# Designing a minibinder against a Halobacillus DUF1499 protein

This site on the DUF1499 domain-containing protein from Halobacillus is built largely from loops, where hydrophobic side chains lie among lysines, arginines and exposed backbone. A binder has to cover the greasy parts without burying polar groups that find no partner. The candidate here is a helical minibinder of 86 residues. All structures and binding effects below are computed, and none is measured.

Target sequence: MAKEWLGVRNGELAPCPNSPNCISTQAQRPPQKMESLPFFHDKDGAKNVILNIIGAEKGTEIQSQHEDYLHVVFTSKFLKFKDDVEFYFDQLEERVHFRSASRVGCIDFGVNRKRMERISKEYLDQMKGASS

Starting binder: DDEDDEEDEEAVEEIDFDFGLKQAQLFGVKSVNEFFRKLVENANLRKDEKLFKKGINIIRKLAKKKGLYDVFEKEYEKVKAKKAAQ

Structure prediction before any mutation:
């Protein structure tokens, strides 16, 4: 079982271990992979939209924030599990990469995927609403 | 009591048991029996008696809804017996 790091190394978030409780835009396995998100206008715009979405979510706590990186911890309401959600705002590709993974255990009933699907949809909806 | 049951029912409704089992099987879980054992282990990861009991109750409700209550209880008894032998 790979022990993953937090943060960005050489333009990459940590790989997902061989378990269903990790989702990443940079994963190789289809059950763990999701599409990255485009920037709206620039990196700061993309980051601000993500922060706004996170701020409206319950059970979130921003752990660290840097120019092109955001680390948020989500706490599940019914069992208080902690999930690490990371965003990497890749200036070169102009893409938002993300990883959502449970800290412990190996079973999440799809919580990490459902979370990132919800966040991705809201992000893209705001992008659509802002285009003219 | 009644509010605890309502909160547990909300959690049960949000959980997609079949999706969770299929995902676990893609990553090496061989059976629903093993899946239940891993769920019990997950419930105990925070070493909090109240959260553990809540987790077990949620798993029981999921198992009952799927017609797997006896399967779960058998696996849970195995986990309890192993821990007591330590």
């Amino acid at each position: 079982m790979a022990k993953e790091w937090l943060g960005v190394r050489n333009g990459e978030l940590a790989p997902c271990p061989n378990s269903p409780n990790c989702i990443s835009t940079q994963a190789q396995r289809p059950p763990q992979k999701m599409e990255s998100l485009p920037f709206f206008h620039d990196k700061d715009g993309a980051k601000n939209v993500i922060l706004n979405i996170i701020g409206a979510e319950k059970g979130t706590e921003i752990q660290s924030q840097h120019e092109d990186y955001l680390h948020v911890v989500f706490t599940s309401k019914f069992l208080k599990f902690k999930d690490d959600v990371e965003f990497y705002f890749d200036q070169l590709e102009e893409r938002v990469h993300f990883r959502s993974a449970s800290r412990v255990g190996c079973i999440d009933f799809g919580v990490n995927r459902k979370r990132m699907e919800r966040i991705s949809k809201e992000y893209l909806d705001q992008m659509k609403g802002a285009s003219s | 009591d009644d509010e605890d049951d309502e909160e547990d029912e909300e959690a049960v409704e949000e959980i997609d048991f079949d999706f969770g089992l299929k995902q676990a099987q893609l990553f090496g879980v061989k059976s629903v029996n093993e899946f239940f054992r891993k769920l019990v282990e997950n419930a105990n990861l925070r070493k909090d008696e109240k959260l553990f009991k809540k987790g077990i109750n949620i798993i029981r409700k999921l198992a009952k809804k799927k017609g797997l209550y006896d399967v779960f209880e058998k696996e849970y008894e195995k986990v309890k017996a192993k821990k007591a032998a330590q």

Each mutation is made in the binder and judged against the running best, initially the starting design.

## 1. A24F

A24F is predicted to make binding weaker. In helix 2, alanine only grazes target P20, while phenylalanine reaches P20, C106 and I107. However, target I107 loses its contact with binder F35 and its backbone hydrogen bond to binder N42, suggesting that the ring disturbs helix 3.

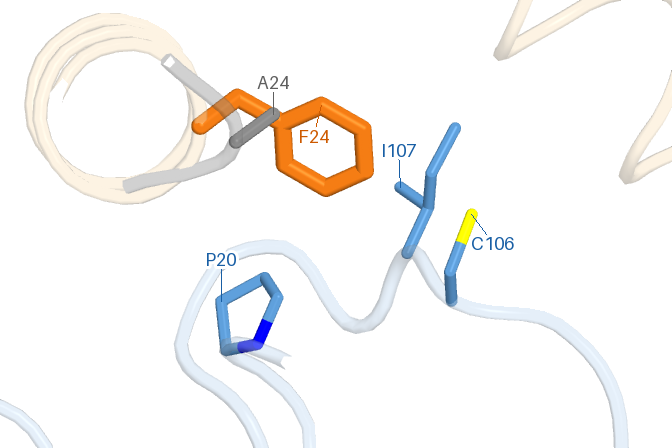
A24F beside target P20, C106 and I107, with the old side chain gray, the new one orange and target residues blue. Dashes in these pictures mark polar contacts in a single prediction; the text follows the consensus of the predictions, so the two can differ.

## 2. I58H

The I58H variant seems, in the model, to bind about as strongly as the running best. Both side chains lie against target F78 from helix 4, so this contact apparently tolerates a more polar ring.

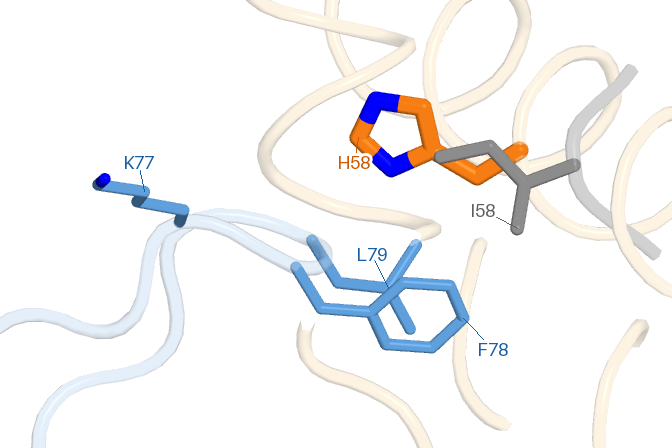
I58H with target K77, F78 and L79.

## 3. K54V

The binder bearing K54V is expected to stick as well as the running best. Lysine in helix 4 rests against target F78, whereas the shorter valine merely brushes L79. The lysine's contact appears dispensable.

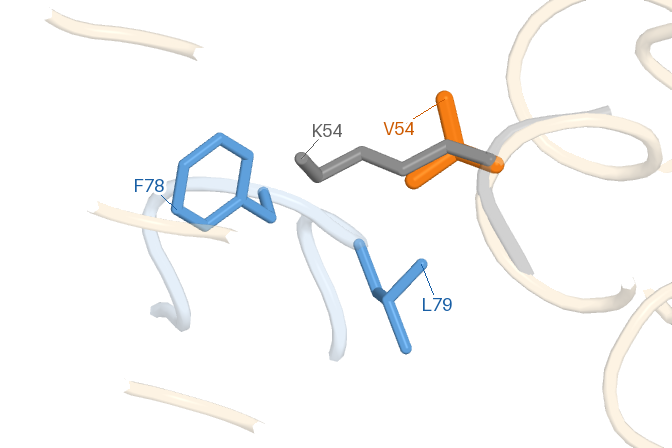
K54V with target F78 and L79.

## 4. F35M

The binder is altered by F35M, and its predicted grip stays about as it was. In helix 3, methionine keeps phenylalanine's contact with target F109 but loses I107. New contacts around target K77 may compensate.

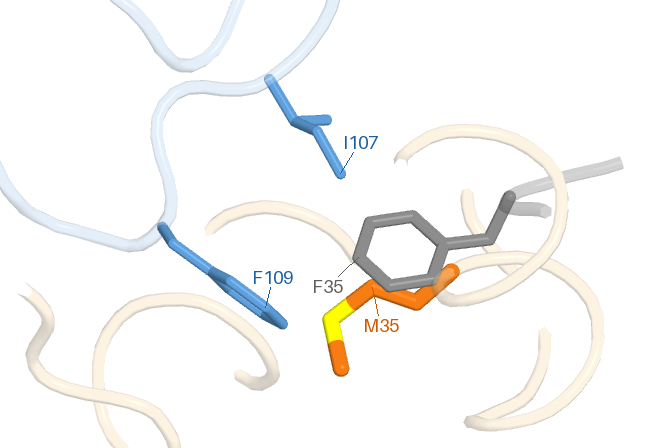
F35M with target I107 and F109.

## 5. I15T

In our computational screen, I15T leaves binding essentially unchanged. In the loop before helix 2, isoleucine touches target F78 and F109, and threonine retains only F109. Isoleucine seems to gain little from its extra contact.

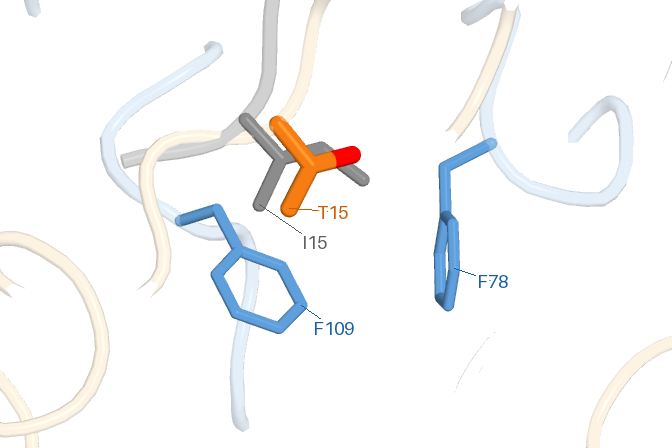
I15T with target F78 and F109.

## 6. N42Q

N42Q makes predicted binding stronger. From helix 3, asparagine hydrogen-bonds to the backbone of target I107. Glutamine bonds to the backbone of both C106 and I107 and nestles against F81, G105 and I107. Its extra methylene probably carries the amide far enough to satisfy more of this loop. The variant becomes the running best.

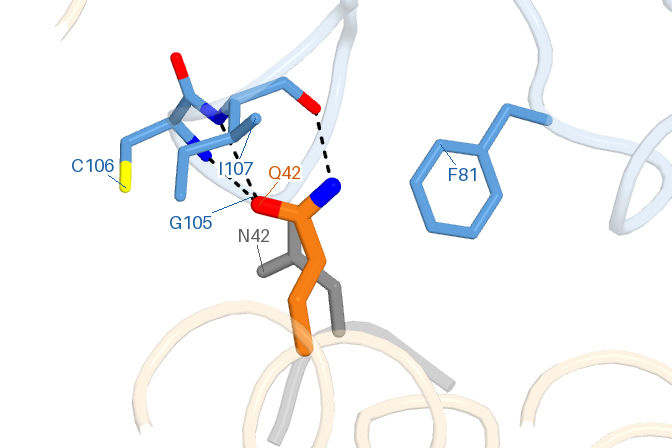
N42Q with target F81, G105, C106 and I107.

## 7. K78A

The K78A variant is modelled to bind about as strongly as the running best. Neither lysine nor alanine at this helix 5 position makes lasting contact with the target, which fits the outcome.

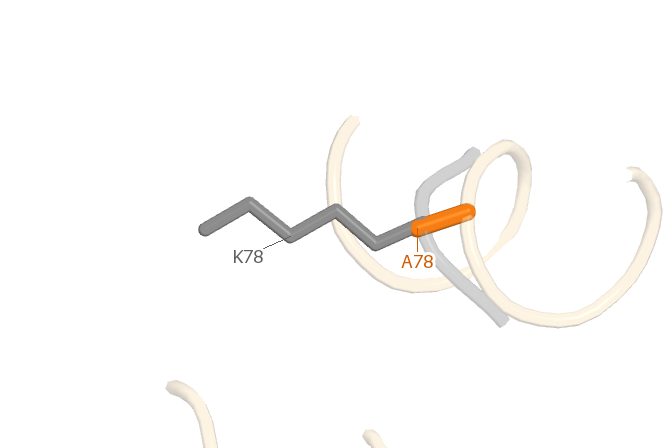
K78A, with no target residue near enough to draw.

## 8. E7L

With E7L, the binder is predicted to stick as well as the running best. Glutamate in helix 1 forms a salt bridge with target K80, while leucine finds no stable partner. The bridge may be worth little because water competes for both charges.

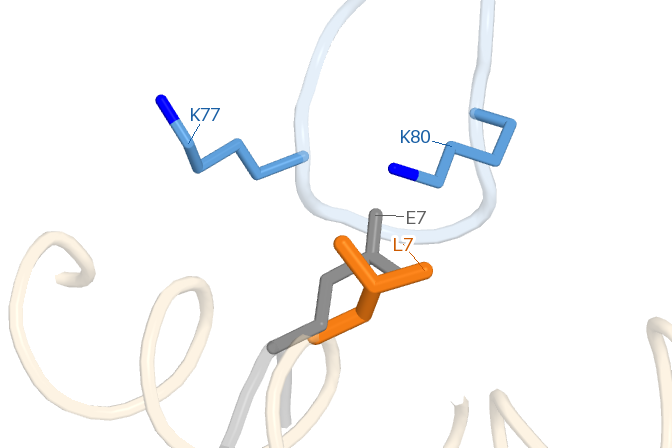
E7L with target K77 and K80.

## 9. R46Y

R46Y leaves the binder's computed grip much as it was. In the loop after helix 3, arginine hydrogen-bonds to the backbone of target L79 and K80. Tyrosine instead leans on F81 and V104, apparently an even trade of polar for hydrophobic contact.

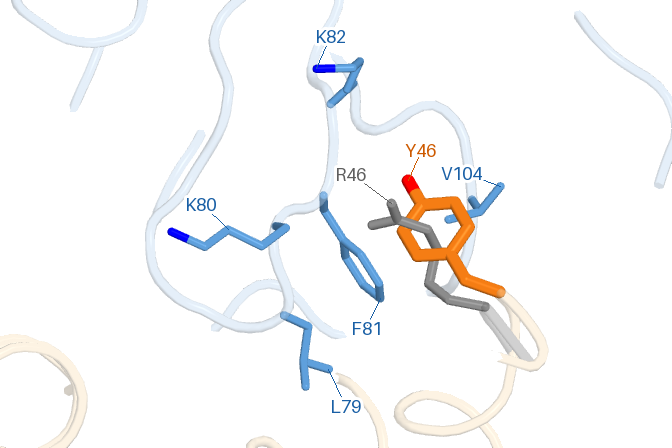
R46Y with target L79, K80, F81, K82 and V104.

## 10. I15L

Our screen predicts that I15L strengthens binding. Leucine touches the same target residues as isoleucine, F78 and F109, while binder L51 gains contact with target K80, and binder I59 with F78. Branching farther from the backbone may fit these rings better and help seat helix 4. I15L joins N42Q in the running best.

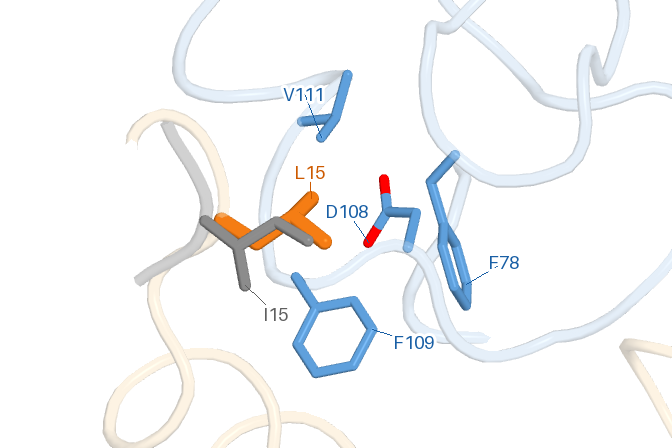
I15L with target F78, D108, F109 and V111.

## 11. F19E

F19E is expected to make binding weaker. Phenylalanine in helix 2 covers target G110, whereas glutamate scarcely reaches F109 and G110. Glycine leaves the backbone open to a flat ring, and a carboxylate that prefers water is probably a poor substitute.

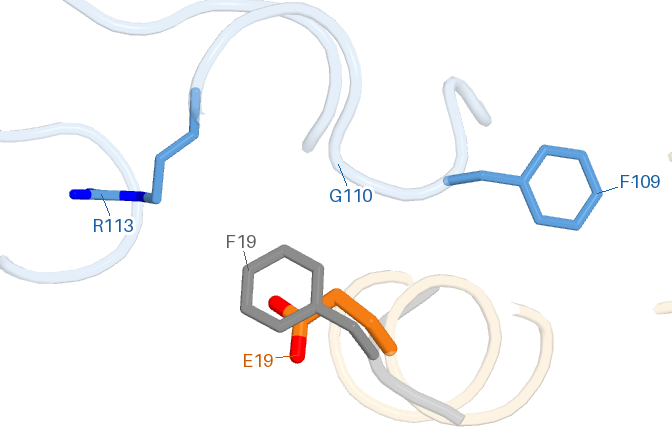
F19E with target F109, G110 and R113.

## 12. I59L

In the model, the I59L variant binds about as strongly as the running best. Either isomer meets target F78 from helix 4. A few contacts lapse elsewhere, including binder E10's salt bridge with target K77, at no evident cost.

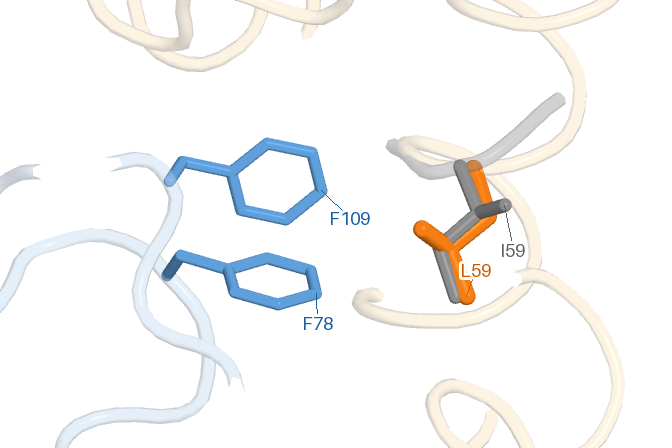
I59L with target F78 and F109.

## 13. L15T

The binder bearing L15T is predicted to stick less well than the running best. Threonine loses leucine's hold on target F78 and F109, and the helix 1 salt bridges to target K77 and K80 also disappear. This agrees with variant 5: threonine can match isoleucine, but leucine sets a higher bar.

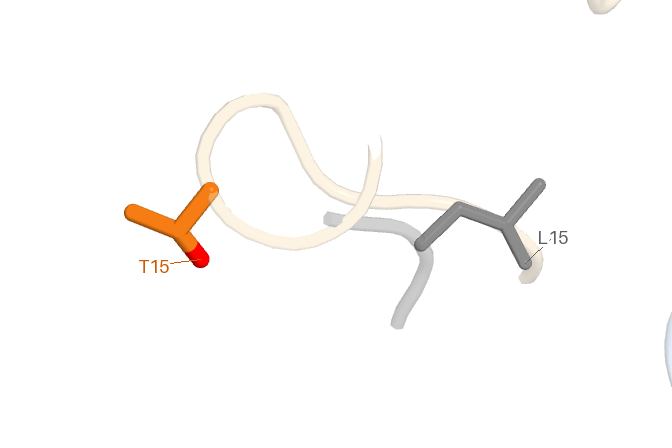
L15T, with the old binder overlaid on the new model and no target residue near enough to draw.

## 14. F27N

The binder is altered by F27N, and its modelled grip loosens sharply. From helix 2, phenylalanine fills a niche formed by target N18, S19, P20, R29, P31 and Q32. Asparagine leaves it for C106, and binder L26 loses target P31. A small polar amide presumably cannot replace a ring lying against prolines.

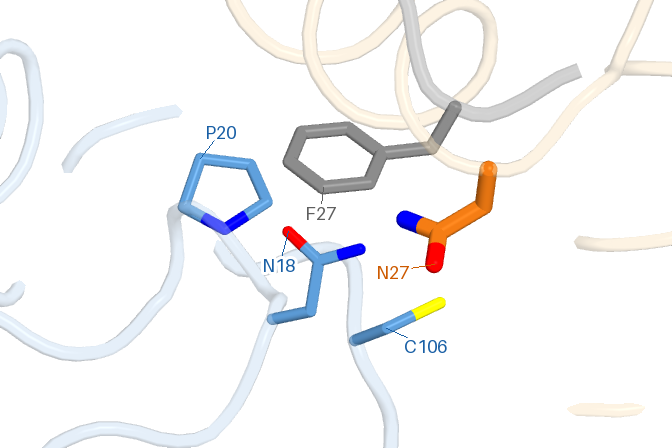
F27N with target N18, P20 and C106, the old binder overlaid on the new model.

## 15. R46Q

In the computational screen, R46Q strengthens binding. Glutamine keeps arginine's contact with target F81 and its hydrogen bond to the L79 backbone, but loses the bond to K80. The contacts do not explain the gain. Removing a positive charge near target K80 may help, but tyrosine also did that without benefit, so the amide's fit probably matters too. R46Q is carried forward.

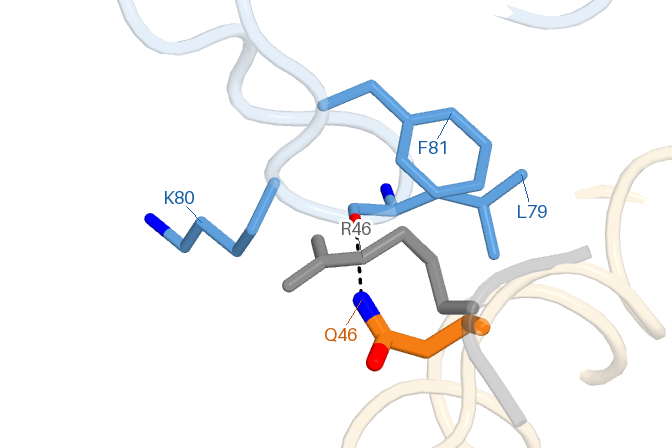
R46Q with target L79, K80 and F81.

## 16. F27I

F27I makes computed binding weaker. Isoleucine retains target P20 and picks up I107, but abandons the rest of phenylalanine's niche. Hydrophobicity alone appears insufficient here.

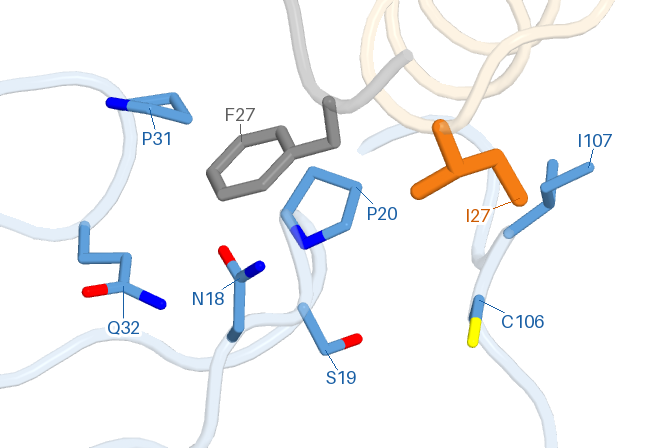
F27I with target N18, S19, P20, P31, Q32, C106 and I107.

## 17. L26G

The L26G variant is predicted to bind far less strongly than the running best. Leucine's contact with target P31 gives way to a hydrogen bond from the glycine backbone to target R29. Glycine uncovers the proline and may also destabilize helix 2, directly beside binder F27.

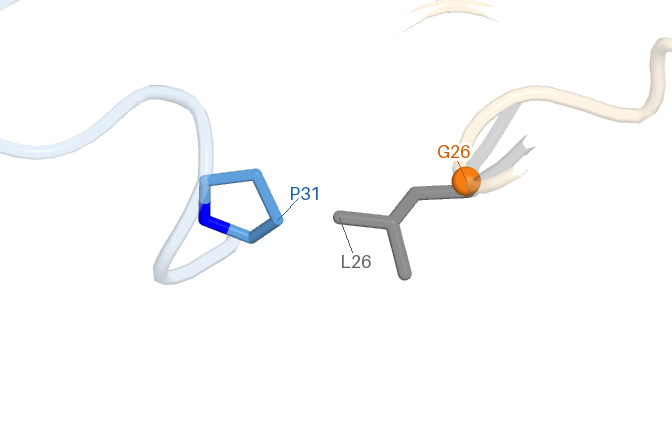
L26G with target P31.

## 18. F27M

With F27M, the binder is expected to stick far worse than the running best. Methionine touches only target P20 and C106, leaving most of phenylalanine's niche. Together with asparagine and isoleucine, this suggests that the site needs the breadth and rigidity of a ring.

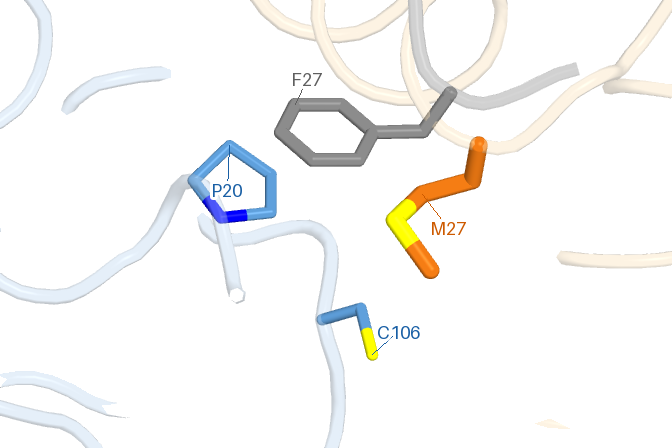
F27M with target P20 and C106, the old binder overlaid on the new model.

## 19. L15I

Restoring isoleucine with L15I loosens the predicted grip. Both isomers touch target F78 and F109, and contacts gained along helix 3 do not offset the change. The result mirrors variant 10 and again points to side-chain shape.

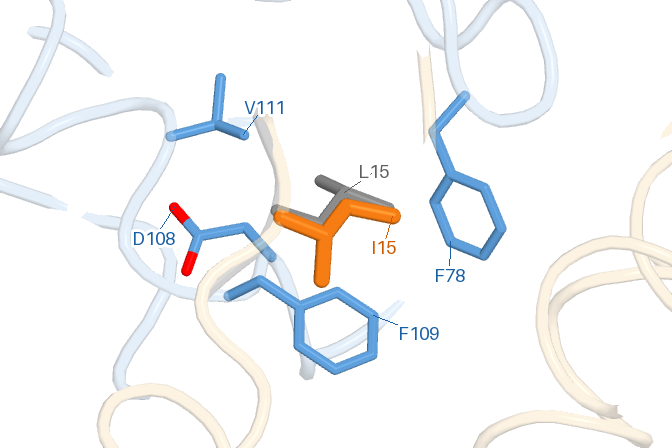
L15I with target F78, D108, F109 and V111.

## The final design

The best design is variant 15, carrying I15L/N42Q/R46Q. It is predicted to bind far better than the starting design, with a confidently modelled interface.

Final binder: DDEDDEEDEEAVEELDFDFGLKQAQLFGVKSVNEFFRKLVEQANLQKDEKLFKKGINIIRKLAKKKGLYDVFEKEYEKVKAKKAAQ

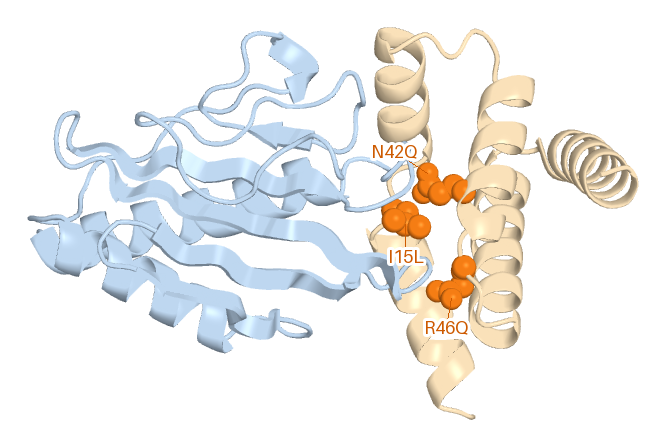
The final complex, with the target pale blue, the binder pale orange and the side chains that differ from the start as orange spheres.

## What this target wants

The predictions favor a helix 2 anchor, with binder F27 in the niche around target P20 and P31, binder L26 against P31, and binder F19 over target G110. Against target F78 and F109, they favor leucine at binder position 15 over isoleucine or threonine. For the target's exposed backbone they favor glutamine, at binder position 42 for C106 and I107 and at position 46 for L79.

Binder positions 35, 54, 58 and 59 tolerate the substitutions tried, as do 7 and 78. The predictions argue against a non-aromatic residue at binder position 27, glycine at 26, a carboxylate at 19 and a bulky ring at 24.